The target is a plasmid stabilization protein from Gammaproteobacteria.

Target sequence: MANYLVQKAASFRLDEIYQYSLNQWGEKKAKVYISELFDTFSTIEKNKLLSRSIPSEFSVRGYYYQHKKHFVYWKYLKSGEIGIVTILHQRMHQLKHFKNLPVV

Starting nanobody (VHH), numbered sequentially along the chain: QVQLVESGGGLVQAGGSLRLSCAASGYTDSLRWMGWYRQAPGKERELVAGIYRIYGYTYYADSVKGRFTISRDNAKNTVYLQMNSLKPEDTAVYYCAASKYIGSSPDYWGQGTQVTVSS

Here is the predicted structure of the unmutated complex.
């Protein structure tokens, strides 16, 4: 049973990542990469200590985990499950984006 | 709105096979996920298998891996659950479910179809 939730923003990011990957490398490679991201969500849920916390200076509680060129941002939900909040490419300036994350 | 209609349930002996079907109708283009839940008497409803529409990624509960296969026919807006090597503990009402977003619970549910596996 999946003990993580892919929130709305992350769902749209998956669509964008798939479309980009489809256009660059074709359907087979795009599907494999998306599958790796879903496997990463499971890894995060099972091994939370592998993630790093968002720096406290941004007053945002949350965590991130890197898979290849993408950072997966997640947080604890009130249910006790984890929520996959968004997925950003490593070229994005992470400090700037931390300021825009929801406060939990 | 989206309507989900299950079919294919029934009585089967242990070791046998069944194929469940779930036909989706209405505004289905926004659906990102479809899947199957089951609920045995006195038990909580549990996710059995799911498929992500665009990506083709599939999920299976550990209890059914290697025995059940989820698939889709996009032309018919239909999702199938092929259930092989059935066991008495697979006896449950099986529900088709679908979501527009990958969230905490499905947005749409079917009415359910009974699967009974006799020893």
């Amino acid at each position: 049973m999946a003990n993580y939730l892919v929130q709305k923003a992350a769902s749209f990011r998956l669509d964008e990542i798939y479309q980009y990957s489809l256009n660059q490398w074709g359907e087979k490679k795009a599907k494999v990469y998306i599958s790796e991201l879903f496997d990463t969500f499971s890894t995060i849920e099972k091994n939370k200590l592998l993630s790093r916390s968002i720096p406290s200076e941004f007053s945002v509680r949350g965590y991130y985990y890197q898979h290849k060129k993408h950072f997966v941002y997640w947080k604890y939900l009130k249910s006790g499950e984890i929520g996959i909040v968004t997925i950003l490419h490593q070229r994005m300036h992470q400090l700037k984006h931390f300021k825009n994350l929801p406060v939990v | 709105q989206v309507q989900l209609v299950e079919s294919g349930g029934g009585l089967v002996q242990a070791g046998g096979s069944l194929r469940l079907s779930c036909a989706a109708s209405g505004y289905t283009d926004s659906l990102r996920w479809m899947g199957w839940y089951r609920q045995a008497p006195g038990k909580e409803r549990e996710l059995v298998a799911g498929i992500y529409r665009i990506y083709g990624y599939t999920y299976y509960a550990d209890s059914v891996k290697g025995r059940f296969t989820i698939s889709r026919d996009n032309a018919k807006n239909t999702v199938y659950l092929q259930m092989n090597s059935l066991k008495p503990e697979d006896t449950a009402v099986y529900y088709c479910a679908a979501s527009k977003y990958i969230g905490s619970s499905p947005d749409y549910w079917g009415q359910g179809t009974q699967v009974t596996v006799s020893s």

All structures and effects on binding described here are computed, not measured.

Round 1. What happens when the binder takes Tyr59Pro in CDR2 and Ile102Val in CDR3? Tyr59 has no lasting contact with the target. Ile102 rests against target Val6 and Phe38 and shares a backbone hydrogen bond with Val6.

Result: Predicted affinity is about the same, and the starting design remains the parent sequence. Pro59 touches target Met1, while Val102 keeps the contacts of isoleucine, as might be expected of a similar branched, nonpolar side chain.

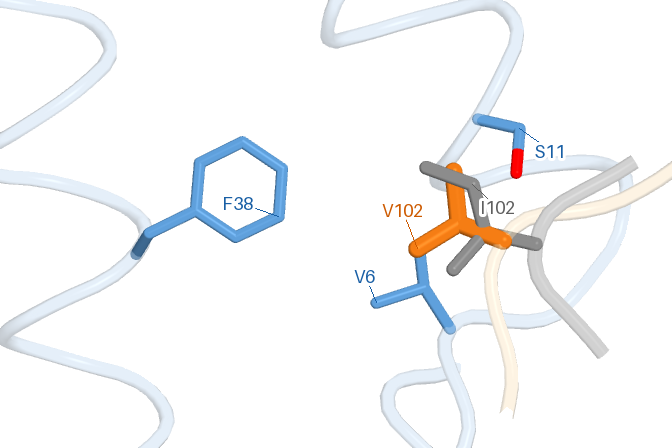
Ile102Val beside target Val6, Ser11 and Phe38, with the old side chain gray, the new one orange and target residues blue. Dashes in these pictures mark polar contacts in a single prediction; the text counts only contacts that most of the models share.

Round 2. How does the binder respond to Arg32Leu in CDR1 and Tyr55Ser in CDR2? Arg32 touches target Phe12 and forms a salt bridge with Asp15. Tyr55 lies among target Leu14, Asp15, Tyr18, Ile34 and Phe38, hydrogen bonding to the side chain and backbone of Asp15.

Result: The pair is expected to reduce affinity and is dropped. No reliable binding arrangement emerges. Losing either the charge or the aromatic ring could be responsible.

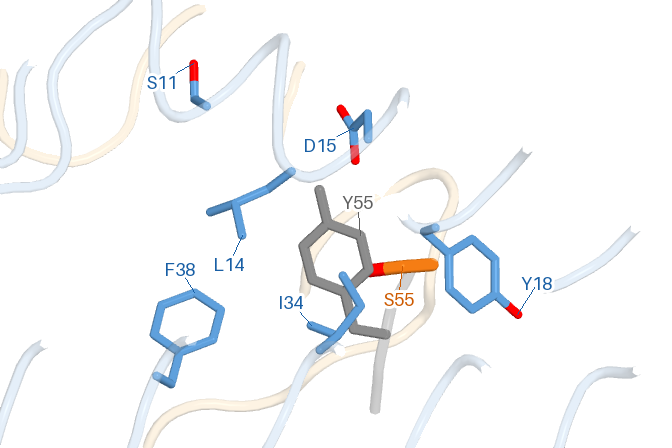
Tyr55Ser with target Leu14, Asp15, Tyr18, Ile34 and Phe38.

Round 3. What does Tyr57Val do in CDR2? The tyrosine lies against target Ser35 and Phe38 and hydrogen bonds to Asp39.

Result: This variant is predicted to bind far more tightly and becomes the parent sequence. Val57 meets target Lys31, Ile34, Ser35 and Phe38, which suggests that a compact, nonpolar branch fits this helix better than a long ring. That apparently outweighs losing the Asp39 bond, the bond from binder Tyr55 to the target backbone, and the contacts of binder Arg32 and Ser104 with target Phe12 and Leu5, respectively.

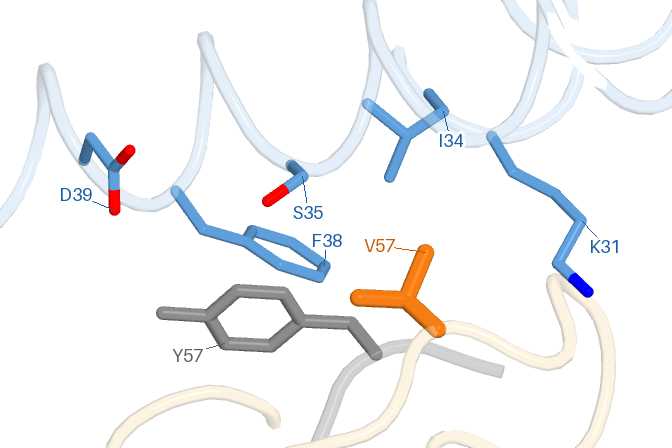
Tyr57Val with target Lys31, Ile34, Ser35, Phe38 and Asp39.

Round 4. What follows from combining Gly56Ala in CDR2 with Tyr101Phe in CDR3? Gly56 just grazes target Lys31, and Tyr101 now leans on target Leu5.

Result: Much weaker binding is predicted, with no dependable model of the complex, so neither mutation is kept. An added methyl group may crowd the loop, or the tyrosine hydroxyl may matter.

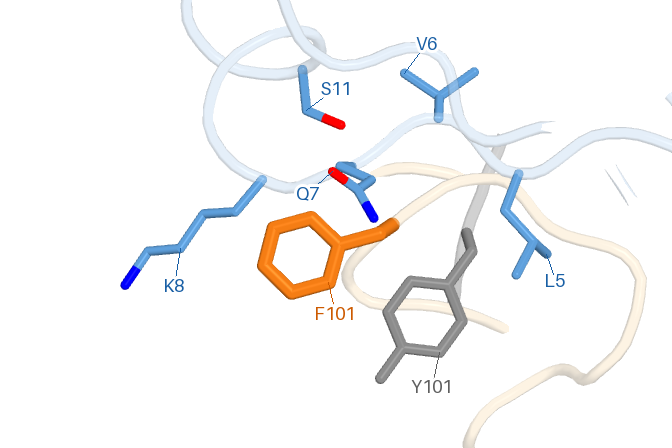
Tyr101Phe near target Leu5, Val6, Gln7 and Lys8.

Round 5. How do Ile54Arg in CDR2 and Ser104Gly in CDR3 fare together? Ile54 only brushes target Asp15 and Tyr18, and Ser104 has similarly faint contact with target Met1, Tyr4 and Leu5.

Result: The mutations are expected to enhance affinity, and both join the parent sequence. Arg54 forms a salt bridge with target Asp15, and Gly104 makes a backbone hydrogen bond with target Tyr4. Arginine complements the acidic side chain, while flexible glycine may let CDR3 align with the target strand. Either could explain the gain.

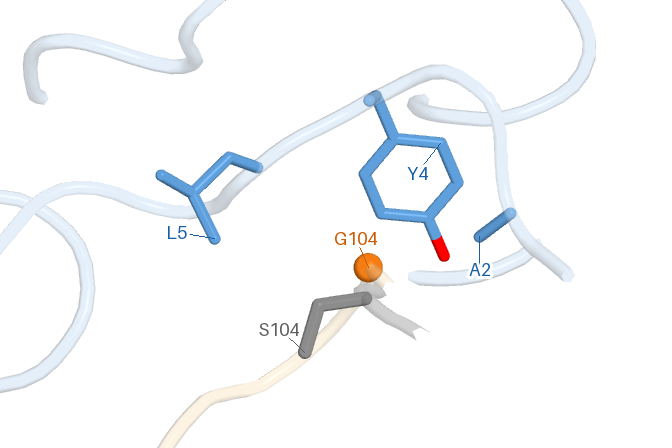
Ser104Gly beside target Ala2, Tyr4 and Leu5.

Round 6. What is the effect of Tyr52Phe and Val57Ala, both in CDR2? Tyr52 touches target Phe38, and Val57 sits against target Lys31, Ile34, Ser35 and Phe38.

Result: The variant is predicted to bind far more weakly and cannot be placed with confidence. The parent sequence stays. Alanine may be too small to cover the helix surface, although the missing hydroxyl at binder position 52 could also contribute.

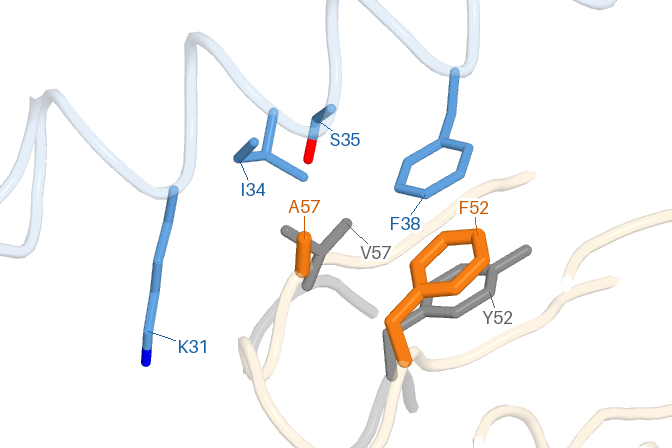
Val57Ala and Tyr52Phe with target Lys31, Ile34, Ser35 and Phe38.

Round 7. What if CDR3 receives Gly103Lys and Ser105Asn? Gly103 lightly touches target Ala2, Tyr4 and Leu5, while Ser105 only just reaches target Met1.

Result: Together they are expected to reduce affinity sharply, and both are discarded. The modelled complex is too uncertain to show why, though lysine adds considerable bulk beside the target strand.

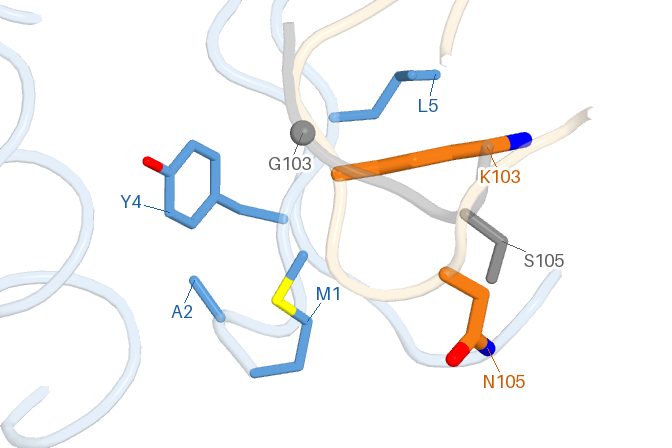
Gly103Lys and Ser105Asn near target Met1, Ala2, Tyr4 and Leu5.

Round 8. And what does Gly103Lys do alone, replacing the same glycine that skims target Ala2, Tyr4 and Leu5?

Result: It too is predicted to bind much more weakly and is set aside. Lys103 rests on target Leu5, but the backbone bond between binder Gly104 and target Tyr4 disappears. Lysine probably disturbs the backbone pairing, which would be enough to explain the previous round.

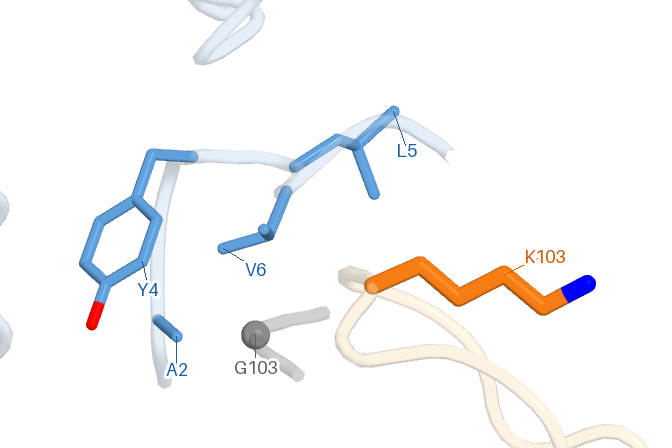
Gly103Lys with target Ala2, Tyr4, Leu5 and Val6.

Round 9. How do two aromatic residues, from Ile102Phe and Gly104Tyr, behave in CDR3? Ile102 contacts target Val6 and Phe38 and bonds to the Val6 backbone. Gly104 bonds to the backbone of target Tyr4.

Result: Weaker binding is predicted, leaving the parent sequence unchanged. Phe102 keeps the Val6 bond and touches target Ala2, Tyr4 and Val6, but leaves Phe38. Tyr104 reaches target Glu81 and loses the Tyr4 bond. Binder Arg32, Tyr55 and Tyr101 also gain contacts, yet these seem not to repay the losses.

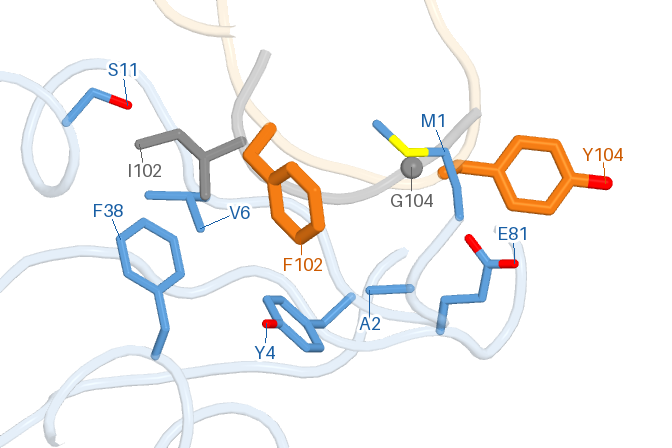
Ile102Phe and Gly104Tyr with target Ala2, Tyr4, Val6, Phe38 and Glu81.

Round 10. What comes of Arg32Tyr with Tyr101Leu? Binder Arg32 forms a salt bridge with target Asp15, and binder Tyr101 rests on target Leu5.

Result: This combination is expected to reduce affinity and is not retained. Tyr32 touches target Ser11 and hydrogen bonds to Asp15, while Leu101 scarcely reaches target Leu5 and Val6. A neutral bond may be a poor substitute for the charge pair, and leucine may cover the strand less well than a ring.

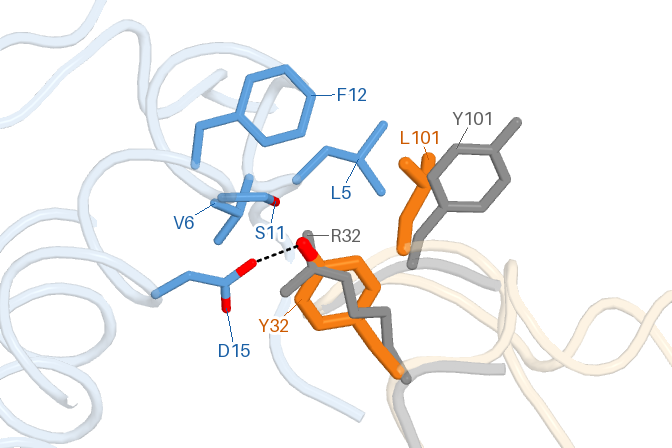
Arg32Tyr and Tyr101Leu with target Leu5, Val6, Ser11 and Asp15.

Round 11. What does Ser105Ile change in CDR3, where the serine grazes target Met1?

Result: The binder is predicted to bind more weakly, so serine stays. Ile105 finds no stable partner on the target. The contacts explain little here, though a small polar residue may suit the loop better.

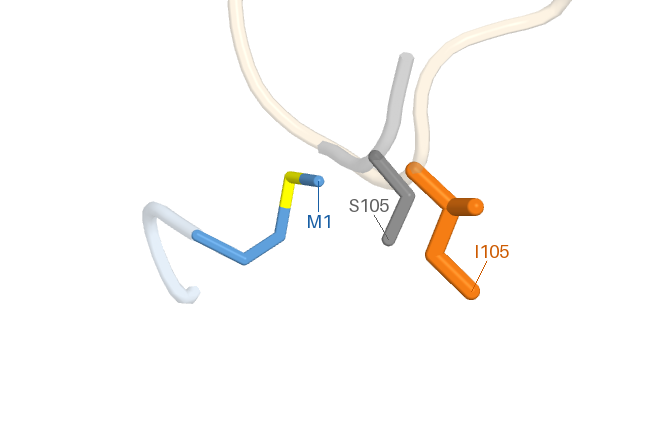
Ser105Ile near target Met1.

Round 12. How does Val57Gln affect the CDR2 position that meets target Lys31, Ile34, Ser35 and Phe38?

Result: Glutamine is expected to reduce affinity greatly, and valine remains. No trustworthy complex is obtained. A longer, polar side chain probably fits poorly against the nonpolar surface of target Ile34 and Phe38.

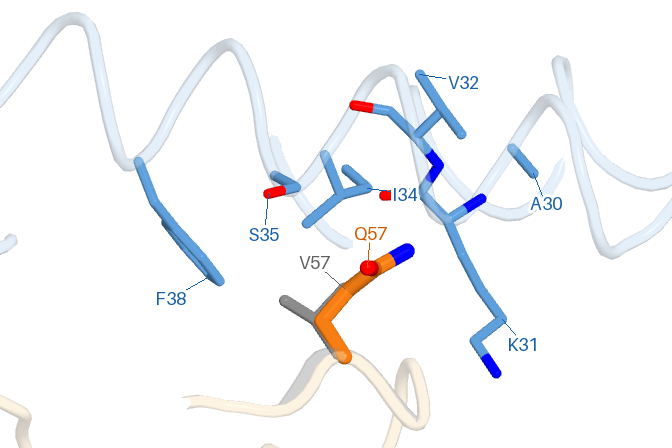
Val57Gln, overlaid on the pose of the parent sequence, with target Lys31, Ile34, Ser35 and Phe38.

Round 13. What happens with Tyr55Gln and Ser105Val? Binder Tyr55 nestles among target Leu14, Tyr18, Ile34 and Phe38 and hydrogen bonds to Asp15. Binder Ser105 brushes target Met1.

Result: Far weaker binding is predicted, without a clear placement on the target, and the pair is dropped. Glutamine can hydrogen bond but probably cannot replace the broad face of the ring. Valine at binder position 105 may add a cost, as isoleucine does.

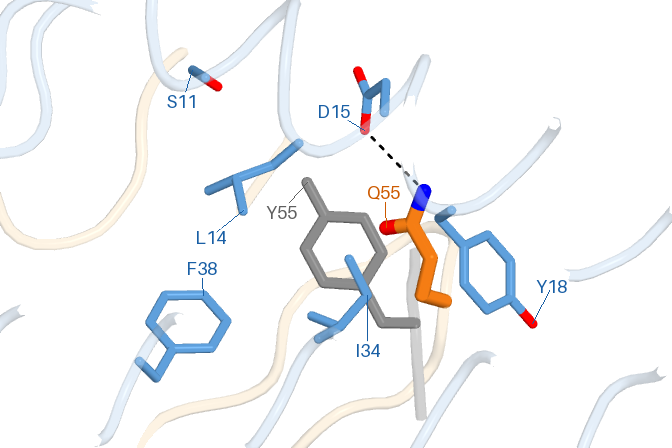
Tyr55Gln among target Leu14, Asp15, Tyr18, Ile34 and Phe38.

Round 14. What if Ser105Val is paired with Tyr55Phe instead? This keeps the ring that meets target Leu14, Tyr18, Ile34 and Phe38, removes the hydroxyl that bonds to Asp15, and again replaces the serine near target Met1.

Result: This variant is also predicted to bind far more weakly, has no reliable bound structure and is discarded. The hydroxyl may be important, but its effect cannot be separated from that of Ser105Val.

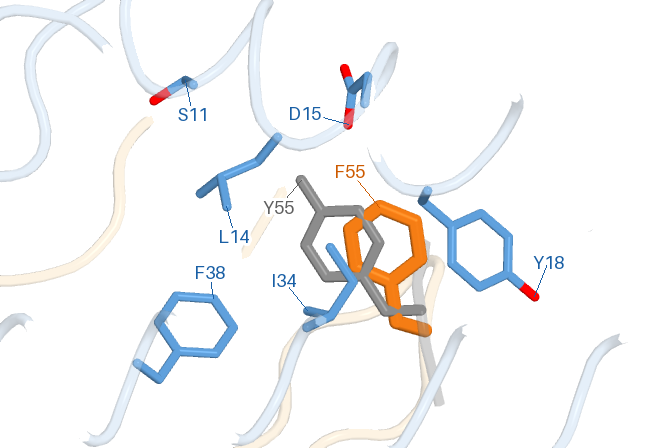
Tyr55Phe among target Leu14, Asp15, Tyr18, Ile34 and Phe38.

Round 15. How does the binder fare with Arg54Gly, at the CDR2 arginine that pairs with target Asp15?

Result: The mutation is expected to reduce affinity, so arginine is kept. Gly54 only skims target Tyr18, and the salt bridge is gone, although binder Tyr55 gains contact with target Asp15. This single change suggests that the arginine contributes in its own right.

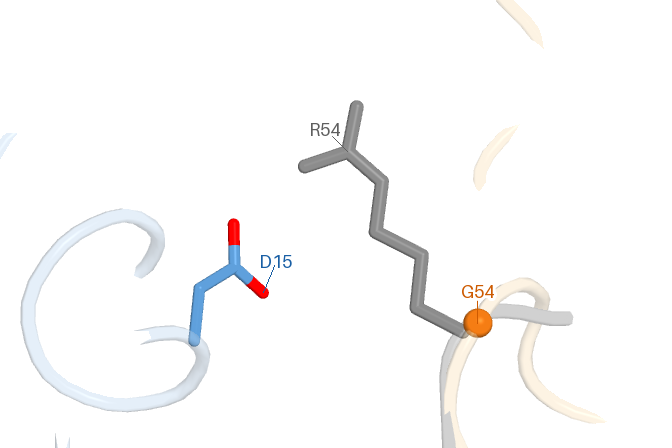
Arg54Gly beside target Asp15.

Round 16. What do Arg32Tyr in CDR1 and Gly56Tyr in CDR2 do together? Arg32 has its salt bridge to target Asp15, and Gly56 lies just within reach of target Lys31.

Result: They are expected to reduce affinity steeply and are not carried forward. The binding geometry is uncertain. Both variants that replace binder Gly56 fare very poorly, hinting that the loop needs glycine, but each carries a second mutation.

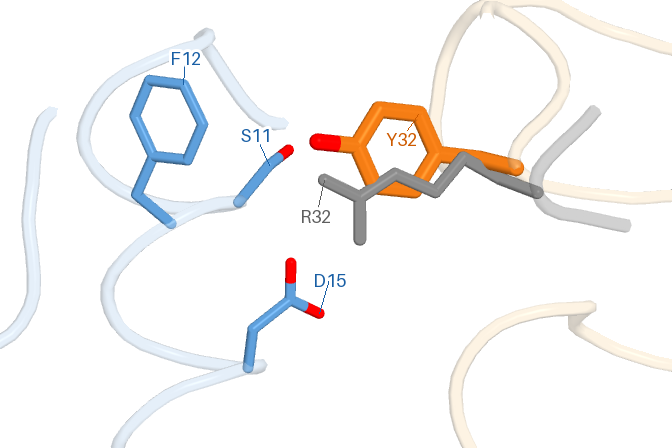
Arg32Tyr with target Ser11, Phe12 and Asp15.

Round 17. What is the outcome of Tyr55Leu with Gly104Phe? Binder Tyr55 contacts target Leu14, Tyr18, Ile34 and Phe38 and bonds to Asp15, while binder Gly104 pairs with the backbone of target Tyr4.

Result: The design is predicted to bind much more weakly, with no convincing complex, and the parent sequence stands. Leucine offers neither ring nor hydroxyl, and phenylalanine may hinder the backbone pairing, so both sites could suffer.

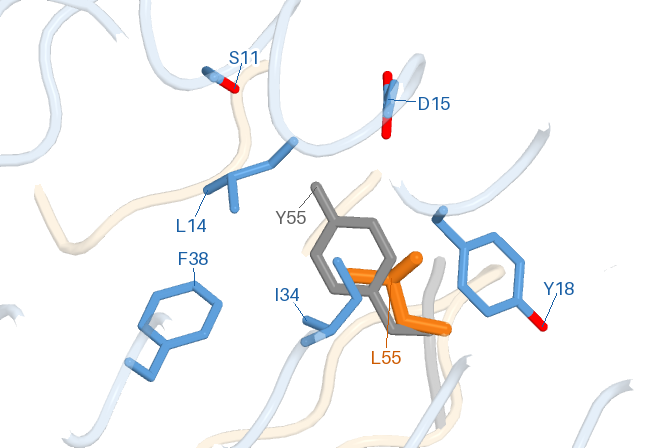
Tyr55Leu with target Leu14, Asp15, Tyr18, Ile34 and Phe38.

Round 18. How does CDR2 respond to Arg54Ile, which restores the starting residue, plus Tyr55Ser? Both current residues bond to target Asp15, and Tyr55 also lies against target Leu14, Tyr18, Ile34 and Phe38.

Result: The pair is expected to reduce affinity severely and is rejected. No arrangement is modelled with confidence. Earlier designs form a modelled complex with Ile54, so the loss of tyrosine is the likelier main cause, perhaps compounded by the missing salt bridge.

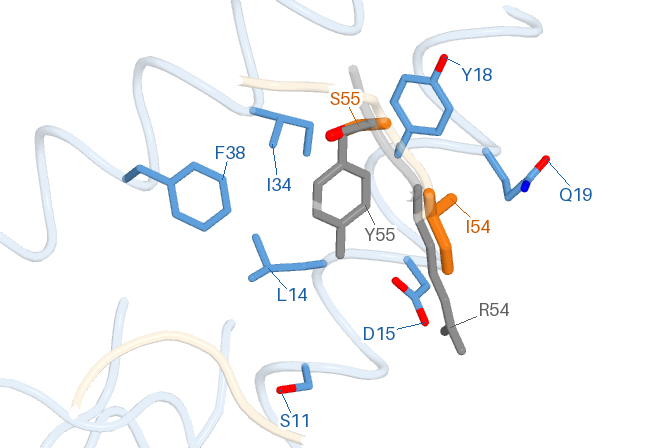
Tyr55Ser and Arg54Ile with target Leu14, Asp15, Tyr18, Ile34 and Phe38.

Round 19. What follows from Trp33Phe in CDR1 and Arg53Pro in CDR2? Neither original residue has a persistent contact with the target.

Result: The variant is predicted to bind more tightly and becomes the parent sequence. Neither new residue makes steady contact, though binder Arg32 now touches target Ser11. Direct contacts do not readily explain the gain. Proline may stiffen CDR2, or the smaller ring may help neighboring residues settle.

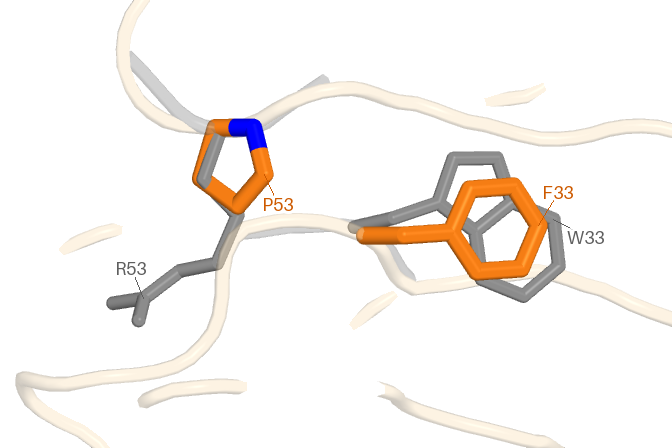
Trp33Phe and Arg53Pro, with no target residue close enough to be drawn.

The best design overall carries Trp33Phe, Arg53Pro, Ile54Arg, Tyr57Val and Ser104Gly. It is predicted to bind far more tightly than the starting nanobody, and its interface is modelled with confidence.

Final sequence: QVQLVESGGGLVQAGGSLRLSCAASGYTDSLRFMGWYRQAPGKERELVAGIYPRYGVTYYADSVKGRFTISRDNAKNTVYLQMNSLKPEDTAVYYCAASKYIGGSPDYWGQGTQVTVSS

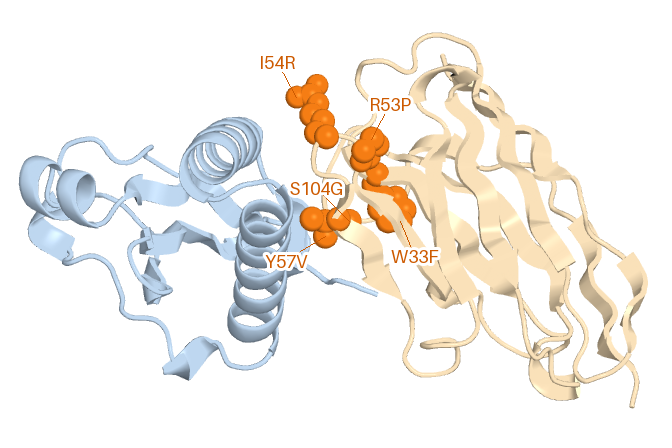
The whole final complex, with the target pale blue, the binder pale orange and side chains that differ from the start as orange spheres.

Against this target's helices, the predictions favor nonpolar contact bordered by positive charge. Binder position 57 does best with compact valine, set against target Lys31, Ile34 and Phe38. Binder Tyr55 supplies a ring for target Leu14, Tyr18, Ile34 and Phe38 and a hydroxyl for Asp15, while binder Tyr52 also covers target Phe38. Arginines at binder positions 32 and 54 both pair with target Asp15.

Along the target strand, the predictions favor close backbone pairing. Binder Ile102 and Gly104 hydrogen bond to target Val6 and Tyr4, respectively, with binder Gly103 between them and binder Tyr101 resting on target Leu5. Position 102 appears to suit a branched, nonpolar side chain. Away from direct contact, binder Phe33 and Pro53 are favored as a pair.

The clearest things to avoid in the binder are tyrosine or glutamine at 57, lysine at 103, glycine at 54 and isoleucine at 105. Replacing Arg32, Tyr55, Gly56 or Tyr101, or putting an aromatic ring at 104, also accompanies weaker predicted binding, although those changes are seen only alongside other mutations.